The target is Tail protein X from Chryseobacterium sp. 7.

Target sequence: MADTIQYITQDGERWDSISWKMYGTVREIPRLISANPQVPISERLKAGTVLVVPVLESYNLKTDKDQLPPWKQ

Starting antibody Fv, with each chain numbered sequentially: VH: QVQLQQSGAELMKPGASVKISCKATGYNLAYHFMEWVKQRPGHGLEWIGEIFPLYDIVHYNEKFKGKATFTADKSSNTAYMQLSSLTSEDSAVYYCARLDKSGDDNVIYWGQGTSVTVSS VL: DIKMTQSPSSMYASLGERVTITCKASQDIKGLLNWFQQKPGKSPKTLIYRATTLLDGVPSRFSGSGSGQDYSLTISSLEYEDMGIYYCLQLGGLPFTFGSGTKLEIK

Predicted starting complex, target first:
């Protein structure tokens, strides 16, 4: 878990959509928040916010409609 | 330092509803899934479901849809589970738990349990 | 639902003995399995996170191994305080499901 990448937000992006983009699930929101303690926590992020995104080994999670991003539920 | 403190034991009549609280201290519950678990002698352990309070994301075990309802109060750092239309099958010990860990700690947390007894 | 088959259901072991408890999942859970201990009248205490990670405050005699569908919890040298019931919990798919438990007693 030592590897990370950088992600730069667009205006109004949400943690759940970033978790989905990076990991294919909304379940990794806590990991993203924990990796970025310098970022004020809000439902939406300002454009140009620089996030540290921990690299995870791929794991095959069966897609469940309950694990879809909130805007698709 | 992190603690999940649950509300006390409940003695309930059939058909009633009960609301169990789970107060988190030492972390902000809005940023983690809160899991709910039923433990009943002879029936093992069952996952009821979970809530992610920041976005009100809820996942229910299908077996408990209509029985359990999750809410959270971010200002008091407290999660709730309501059980409706109680029957003797709902007599159990119920736990809240945070089953993920943050990158900064290497600990998983369980509440102390809440006993619900439904008299027949 | 992912079925978890835990064995044995109970066991007696001697102090200092190596103890192994297993859980088999009905499908690949990608290492997303926790192990926890529960003593009578107490809340669960998680020992192993995601198959292999030993949590803080857990004695180093505990270890977890496995991948795919097959997972094991090992106590390298049993101590008296290790008595209790051990469970696995899969987090690889909803609904999350538990093993049936292994009661560990010292003879």
């Amino acid at each position: 878990m030592a590897d990370t990448i950088q992600y730069i937000t667009q205006d109004g992006e949400r943690w759940d959509s970033i978790s989905w983009k990076m990991y294919g699930t909304v379940r990794e929101i806590p990991r993203l928040i924990s990796a970025n303690p310098q970022v004020p926590i809000s439902e939406r992020l300002k454009a140009g916010t620089v996030l540290v995104v921990p690299v995870l080994e791929s794991y095959n999670l069966k897609t469940d409609k309950d694990q879809l991003p909130p805007w698709k539920q | 330092q992190v603690q999940l403190q649950q509300s006390g034991a409940e003695l309930m009549k059939p058909g009633a509803s009960v609301k169990i609280s789970c107060k988190a201290t030492g972390y902000n519950l809005a940023y983690h899934f809160m899991e709910w678990v039923k433990q009943r002698p002879g029936h093992g352990l069952e996952w009821i479901g979970e809530i992610f309070p920041l976005y009100d994301i809820v996942h229910y075990n299908e077996k408990f849809k209509g029985k359990a309802t999750f809410t959270a109060d971010k200002s008091s750092n407290t999660a709730y589970m309501q059980l409706s239309s109680l029957t003797s099958e709902d007599s159990a010990v119920y736990y809240c738990a945070r089953l993920d860990k943050s990158g900064d700690d290497n600990v998983i947390y369980w509440g102390q349990g809440t006993s619900v007894t439904v008299s027949s | 639902d992912i079925k978890m088959t835990q064995s044995p259901s109970s066991m007696y072991a001697s102090l200092g003995e190596r103890v192994t408890i297993t859980c088999k999942a009905s499908q690949d859970i990608k290492g997303l399995l926790n192990w926890f201990q529960q003593k009578p009248g107490k809340s669960p205490k998680t020992l192993i996170y995601r198959a292999t990670t030993l949590l803080d405050g857990v004695p180093s005699r505990f270890s977890g191994s496995g991948s795919g569908q097959d997972y094991s919890l090992t106590i390298s040298s049993l101590e008296y305080e290790d008595m209790g019931i051990y469970y696995c919990l899969q987090l690889g798919g909803l609904p999350f499901t538990f093993g049936s438990g292994t009661k560990l007693e010292i003879k």

All structures and binding effects described here are computed, and none has been measured.

## Step 1: heavy-chain H59

What does heavy-chain H59→K do in CDR-H2?

Prediction: The edit is tolerated, scoring level with the template (the best design so far, here the starting one), and is not kept. Histidine only grazes target R27, Q67 and Q73, and lysine finds no steady partner. The pose shifts: heavy-chain K101 gains a salt bridge to target E28, while light-chain R50 loses its own. These changes may roughly cancel.

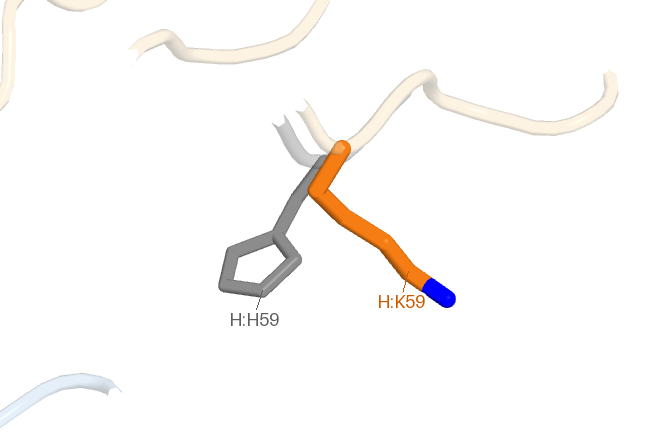
Heavy-chain H59→K, with the old binder laid onto the new pose and no target residue near enough to draw; close-ups show old side chains in gray, new ones in orange and target residues in blue. Each close-up shows one of several predicted models, with close polar atoms joined by dashes; the text goes by what most predictions agree on, which may be fewer bonds.

## Step 2: heavy-chain Y55

How does heavy-chain Y55→Q fare in the same loop?

Prediction: It scores about the same as the template, which stays as it is. Tyrosine lies against target R14, W15, D16, I29 and E43, and hydrogen bonds to the backbone of W15 and E43. Glutamine reaches only the R14–D16 stretch, but hydrogen bonds with R14 and D16. Its neutral amide seems to make up in polar contacts for the missing ring.

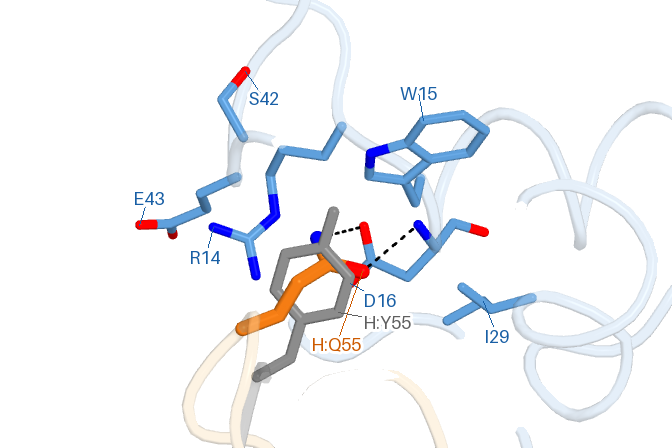
Heavy-chain Y55→Q beside target R14, W15, D16, I29, S42 and E43.

## Step 3: heavy-chain F52 and light-chain L32

What follows from heavy-chain F52→L together with light-chain L32→N?

Prediction: The pair is tolerated, with no gain, and is left behind. In CDR-H2, F52 covers target I29 and P30, whereas leucine retains only I29. In CDR-L1, asparagine gives up the packing of L32 against target Y59 and L61. Possibly in compensation, heavy-chain S102 settles against target P30 and heavy-chain E35 forms a salt bridge with target R27.

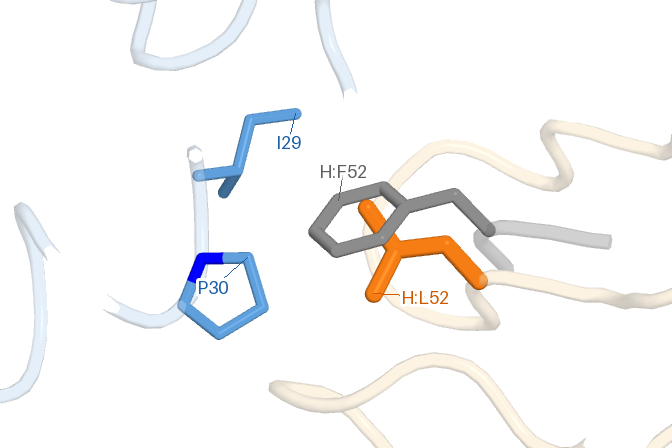
Heavy-chain F52→L beside target I29 and P30.

## Step 4: heavy-chain F33 and S102

What happens with heavy-chain F33→W in CDR-H1 and S102→T in CDR-H3?

Prediction: This design scores above the template and replaces it. Phenylalanine packs against target R27 alone. The broader tryptophan also reaches V26 and P30, and its ring NH can donate a hydrogen bond, here to the R27 backbone. Serine only brushes target S34, while threonine, with its extra methyl group, rests on P30. Heavy-chain E35 also pairs with target R27. Fuller coverage of this patch probably helps, though the step cannot separate the two edits.

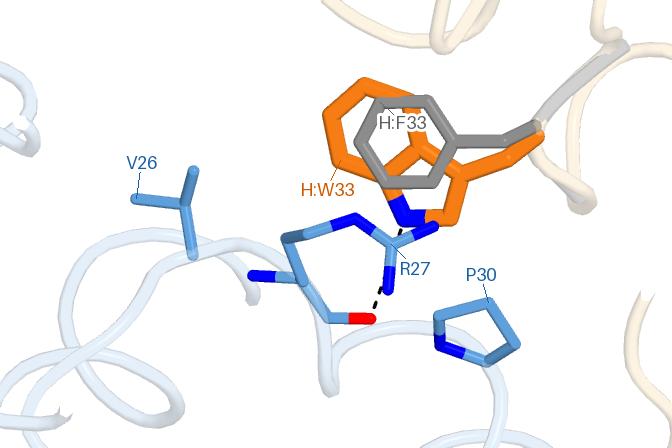
Heavy-chain F33→W beside target V26, R27 and P30.

## Step 5: light-chain F96

How does the design respond to light-chain F96→L in CDR-L3?

Prediction: The edit is advantageous and joins the template. Phenylalanine packs against target R27, which leucine hardly reaches, so the contacts do not explain the gain. Perhaps the smaller side chain leaves more room around an arginine already engaged by heavy-chain W33, E35 and E50.

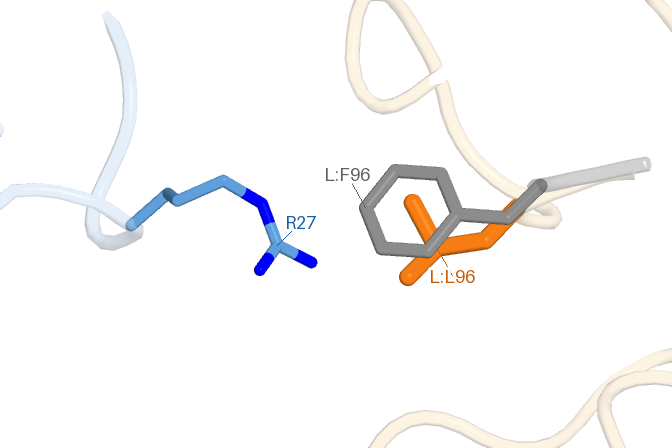
Light-chain F96→L beside target R27.

## Step 6: heavy-chain Y55 and light-chain K30

What comes of combining heavy-chain Y55→E with light-chain K30→I?

Prediction: The combination scores far below the template and is dropped. In the template, Y55 sits between target D16 and E43, and K30 in CDR-L1 leans on target S58. The variant cannot be placed reliably, so its contacts are unknown. Glutamate would bring negative charge into an acidic site, which could explain why it fares differently from the similarly shaped glutamine. The isoleucine may also contribute.

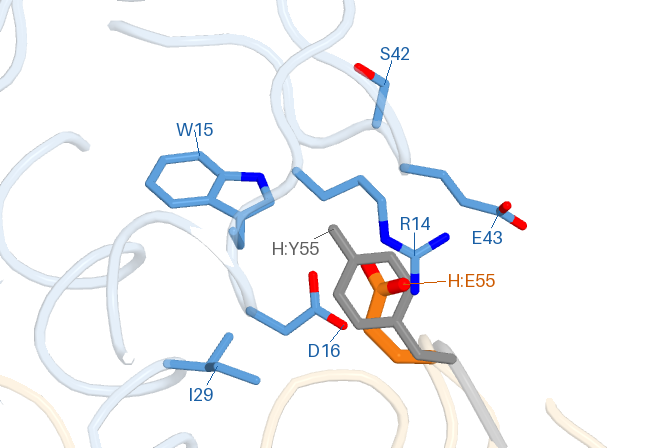
Heavy-chain Y55→E, laid onto the earlier pose, beside target R14, W15, D16, I29, S42 and E43.

## Step 7: heavy-chain F52

What is the effect of heavy-chain F52→G alone?

Prediction: It is severely damaging, and the template keeps F52. Glycine removes the side chain that covers target I29 and P30, and the model no longer finds a dependable binding mode. Since leucine is tolerated in step 3, the position appears to need hydrophobic bulk, though not necessarily a ring. Glycine may also loosen the loop.

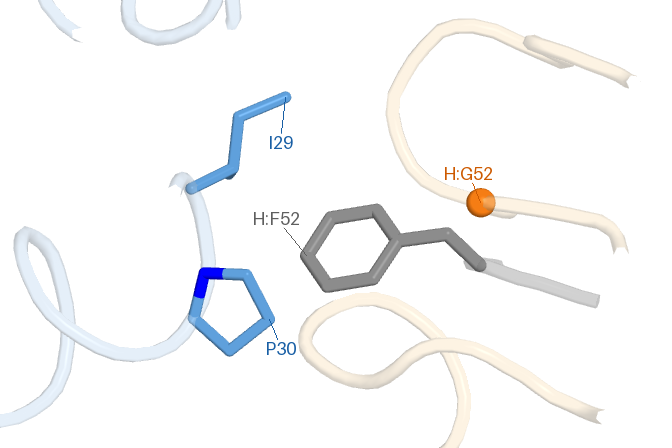
Heavy-chain F52→G beside target I29 and P30.

## Step 8: heavy-chain F52 and Y55, light-chain Y49

Where do heavy-chain F52→S and Y55→I, plus light-chain Y49→L, leave the design?

Prediction: They leave it far below the template, and none is retained. No trustworthy pose emerges. Serine is a small, polar substitute for the ring over target I29 and P30. Isoleucine cannot make the side-chain hydrogen bonds of Y55, nor can leucine reproduce the one from framework residue Y49 to target R31. Losing F52 could suffice, judging by step 7, but each edit is suspect.

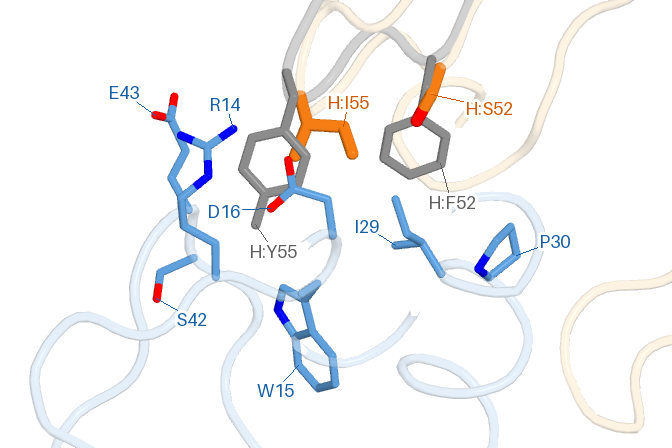
Heavy-chain Y55→I and F52→S, laid onto the earlier pose, beside target R14, W15, D16, I29, P30, S42 and E43.

## Step 9: heavy-chain N106, light-chain G92 and G93

What do heavy-chain N106→D and light-chain G92→W and G93→P bring to the CDR3 loops?

Prediction: The set is tolerated without moving the score appreciably, so the template stands. None of the original residues holds a steady target contact, and of the replacements only tryptophan does, against target Y59. Heavy-chain K101 and T102 pick up target R31, but heavy-chain L54 loses target E43 and light-chain K30 loses target S58. Contacts seem to be traded more than added.

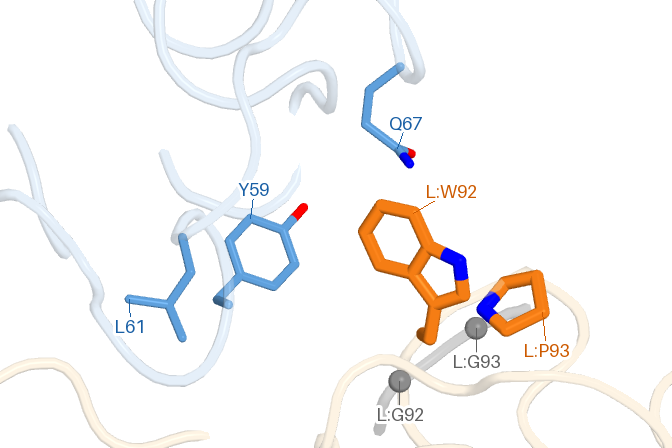
Light-chain G92→W and G93→P near target Y59, L61 and Q67.

## Step 10: heavy-chain E50, light-chain D28 and R50

How do heavy-chain E50→Y and light-chain D28→S and R50→L play out?

Prediction: Together they are heavily damaging and are discarded. Heavy-chain E50 in CDR-H2 forms a salt bridge with target R27, which tyrosine merely packs against. Light-chain R50 in CDR-L2 pairs with target E28, though close to the like-charged R31, and leucine has no steady contact. Neither does light-chain position 28, before or after. The lost charge pairs are the likely cost, even though heavy-chain D100 now bridges to target R27.

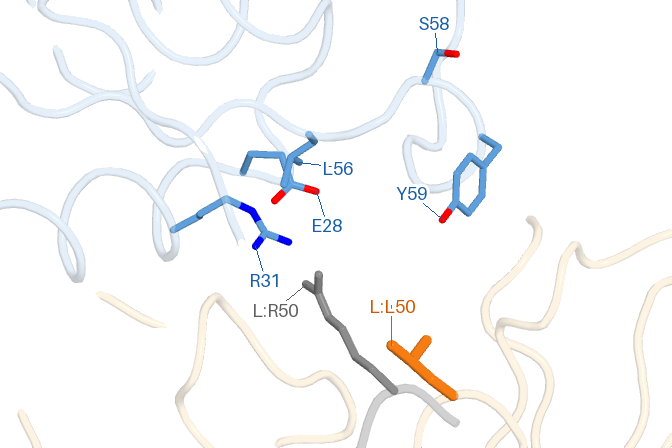
Light-chain R50→L near target E28, R31, L56, S58 and Y59.

## Step 11: heavy-chain T102 and light-chain G92

What happens when heavy-chain T102→S accompanies light-chain G92→Y?

Prediction: The design scores on a par with the template and is not adopted. Threonine touches target P30 and S34 in the template, and serine retains P30. Tyrosine just skims target S58, where glycine had no steady contact. This hints that W33 matters more than T102 in step 4, although the tyrosine could mask a loss.

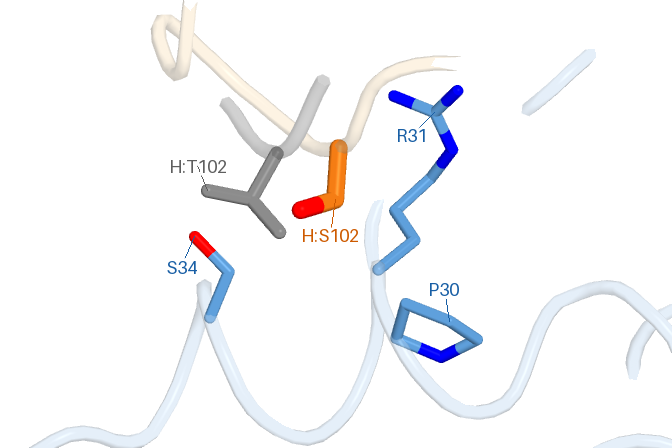
Heavy-chain T102→S beside target P30, R31 and S34.

## Step 12: heavy-chain Y31, T102 and D104

What is the result of heavy-chain Y31→F, T102→F and D104→N?

Prediction: The trio scores below the template and goes no further. In CDR-H1, F31 keeps the tyrosine's contact with target I41 and adds I33. In CDR-H3, F102 meets target P30 and S34 as threonine does, and position 104 has no steady partner either way. These contacts offer no clear reason for the drop.

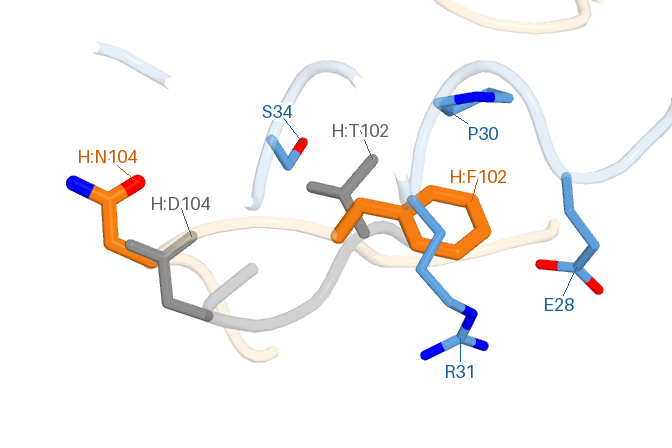
Heavy-chain T102→F and D104→N near target E28, P30, R31 and S34.

## Step 13: light-chain L91 and G93

How does CDR-L3 take light-chain L91→D and G93→D?

Prediction: The two aspartates are tolerated, bring no benefit and are not carried forward. Leucine scarcely meets target R27, while D91 hydrogen bonds to it through its own backbone. D93 glances off target L61 and K62, where glycine had no steady contact. Neither carboxylate forms a salt bridge, which may be why the added charge achieves little.

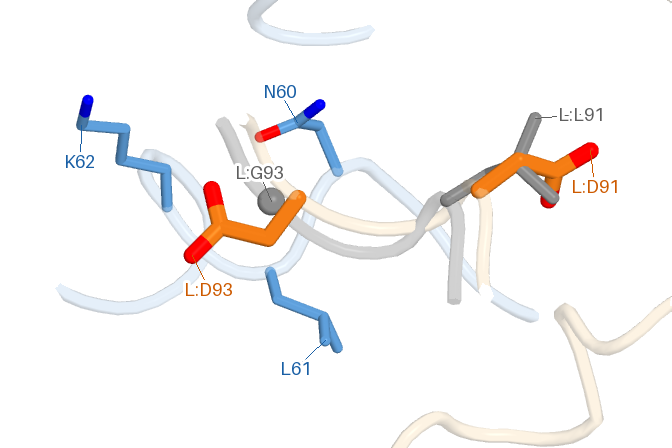
Light-chain L91→D and G93→D near target N60, L61 and K62.

## Step 14: light-chain G31

What does light-chain G31→K change in CDR-L1?

Prediction: Lysine scores above glycine, and this design becomes the template. Glycine makes no steady contact, whereas the long, positive side chain lies against target E57 and forms a salt bridge with it. As this is the only edit, the new charge pair is a plausible source of the gain.

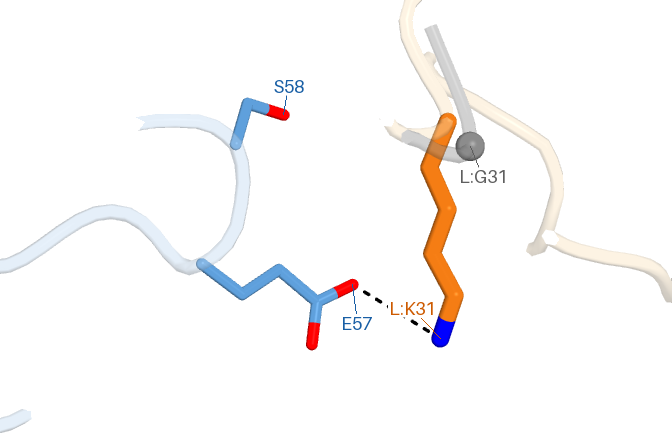
Light-chain G31→K beside target E57 and S58.

## Step 15: heavy-chain H59 and light-chain L91

What do heavy-chain H59→L and light-chain L91→N do together?

Prediction: They are strongly damaging, and the template is unchanged. Leucine loses the histidine's faint contact with target V26, while asparagine turns a faint contact with target R27 into a hydrogen bond. The pose shifts, bringing light-chain I29 and K30 against target L61. The new arrangement may fit less well overall, but the individual contacts do not account for so large a fall.

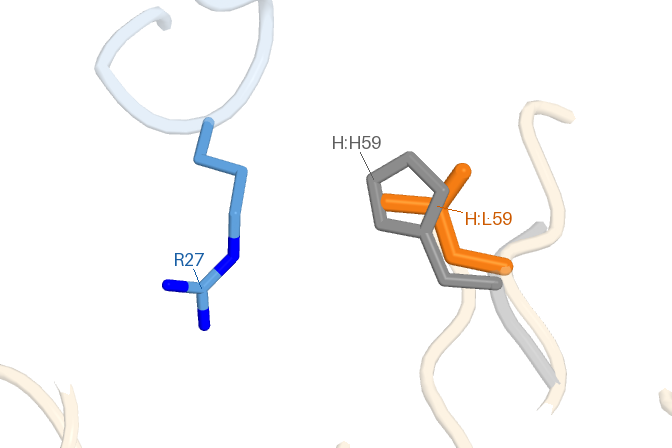
Heavy-chain H59→L near target R27, with the old binder laid onto the new pose.

## Step 16: heavy-chain L54 and K101, light-chain K30

How do heavy-chain L54→F and K101→N fare alongside light-chain K30→R?

Prediction: The combination is advantageous and becomes the template. In CDR-H2, phenylalanine extends the leucine's packing on target E43 to I41 and S42. In CDR-H3, K101 only grazes target R31, a fellow positive residue. The short, neutral asparagine packs on target P30 and hydrogen bonds to E28 and the R27 backbone, with a backbone-to-backbone bond to R31. Light-chain R30, like the lysine before it, packs against and hydrogen bonds with target S58. The heavy-chain contacts change most, but no edit is tested alone.

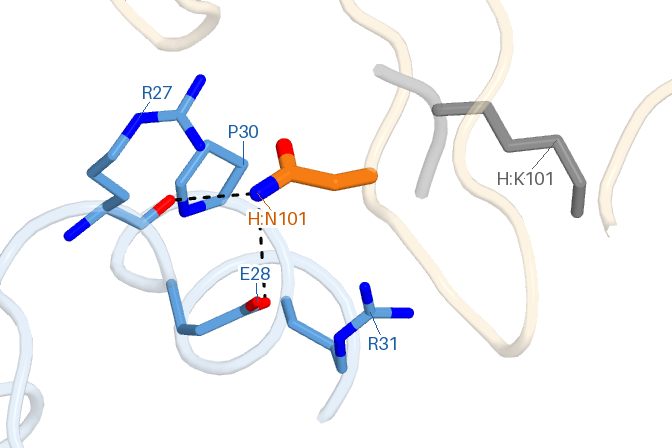
Heavy-chain K101→N beside target R27, E28, P30 and R31.

## The resulting design

The best design is that of step 16: VH: QVQLQQSGAELMKPGASVKISCKATGYNLAYHWMEWVKQRPGHGLEWIGEIFPFYDIVHYNEKFKGKATFTADKSSNTAYMQLSSLTSEDSAVYYCARLDNTGDDNVIYWGQGTSVTVSS VL: DIKMTQSPSSMYASLGERVTITCKASQDIRKLLNWFQQKPGKSPKTLIYRATTLLDGVPSRFSGSGSGQDYSLTISSLEYEDMGIYYCLQLGGLPLTFGSGTKLEIK

It carries heavy-chain F33→W, L54→F, K101→N and S102→T, and light-chain K30→R, G31→K and F96→L. It scores far above the start, with a confidently predicted interface.

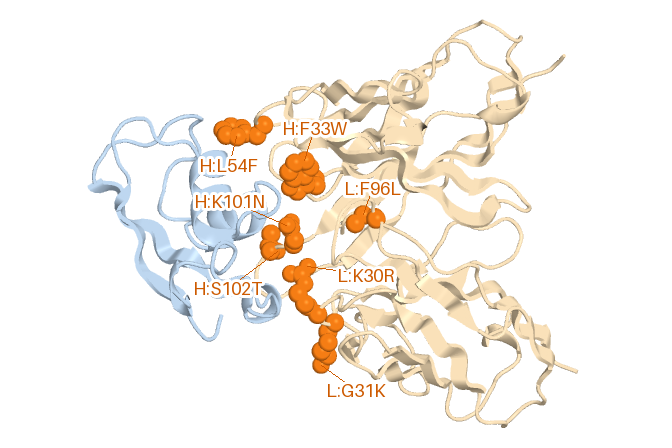
The final complex, with the target in pale blue, the binder in pale orange and side chains that differ from the start as orange spheres.

## What this target wants

The predictions favor a binder centered on target V26–R31. Around target R27, they favor acidic heavy-chain E35 and E50, a broad, hydrogen-bonding ring at heavy-chain 33, and leucine over phenylalanine at light-chain 96. Target I29 and P30 call for a sizeable hydrophobic residue at heavy-chain 52, with small polar residues at heavy-chain 101 and 102 lining up along target P30.

Beside target D16 and E43, heavy-chain 55 does best with a neutral hydrogen-bonding side chain, tyrosine or glutamine, and the best design has neighboring F54 covering target I41–E43. Near target E57 and S58, long basic residues at light-chain 30 and 31 are favored, although the K31 salt bridge is not among the final model's contacts.

The predictions argue against glycine at heavy-chain 52. With less certainty, because the edits come in groups, they also disfavor serine there, glutamate or isoleucine at heavy-chain 55, removing the charges of heavy-chain E50 and light-chain R50 together, and pairing heavy-chain L59 with light-chain N91.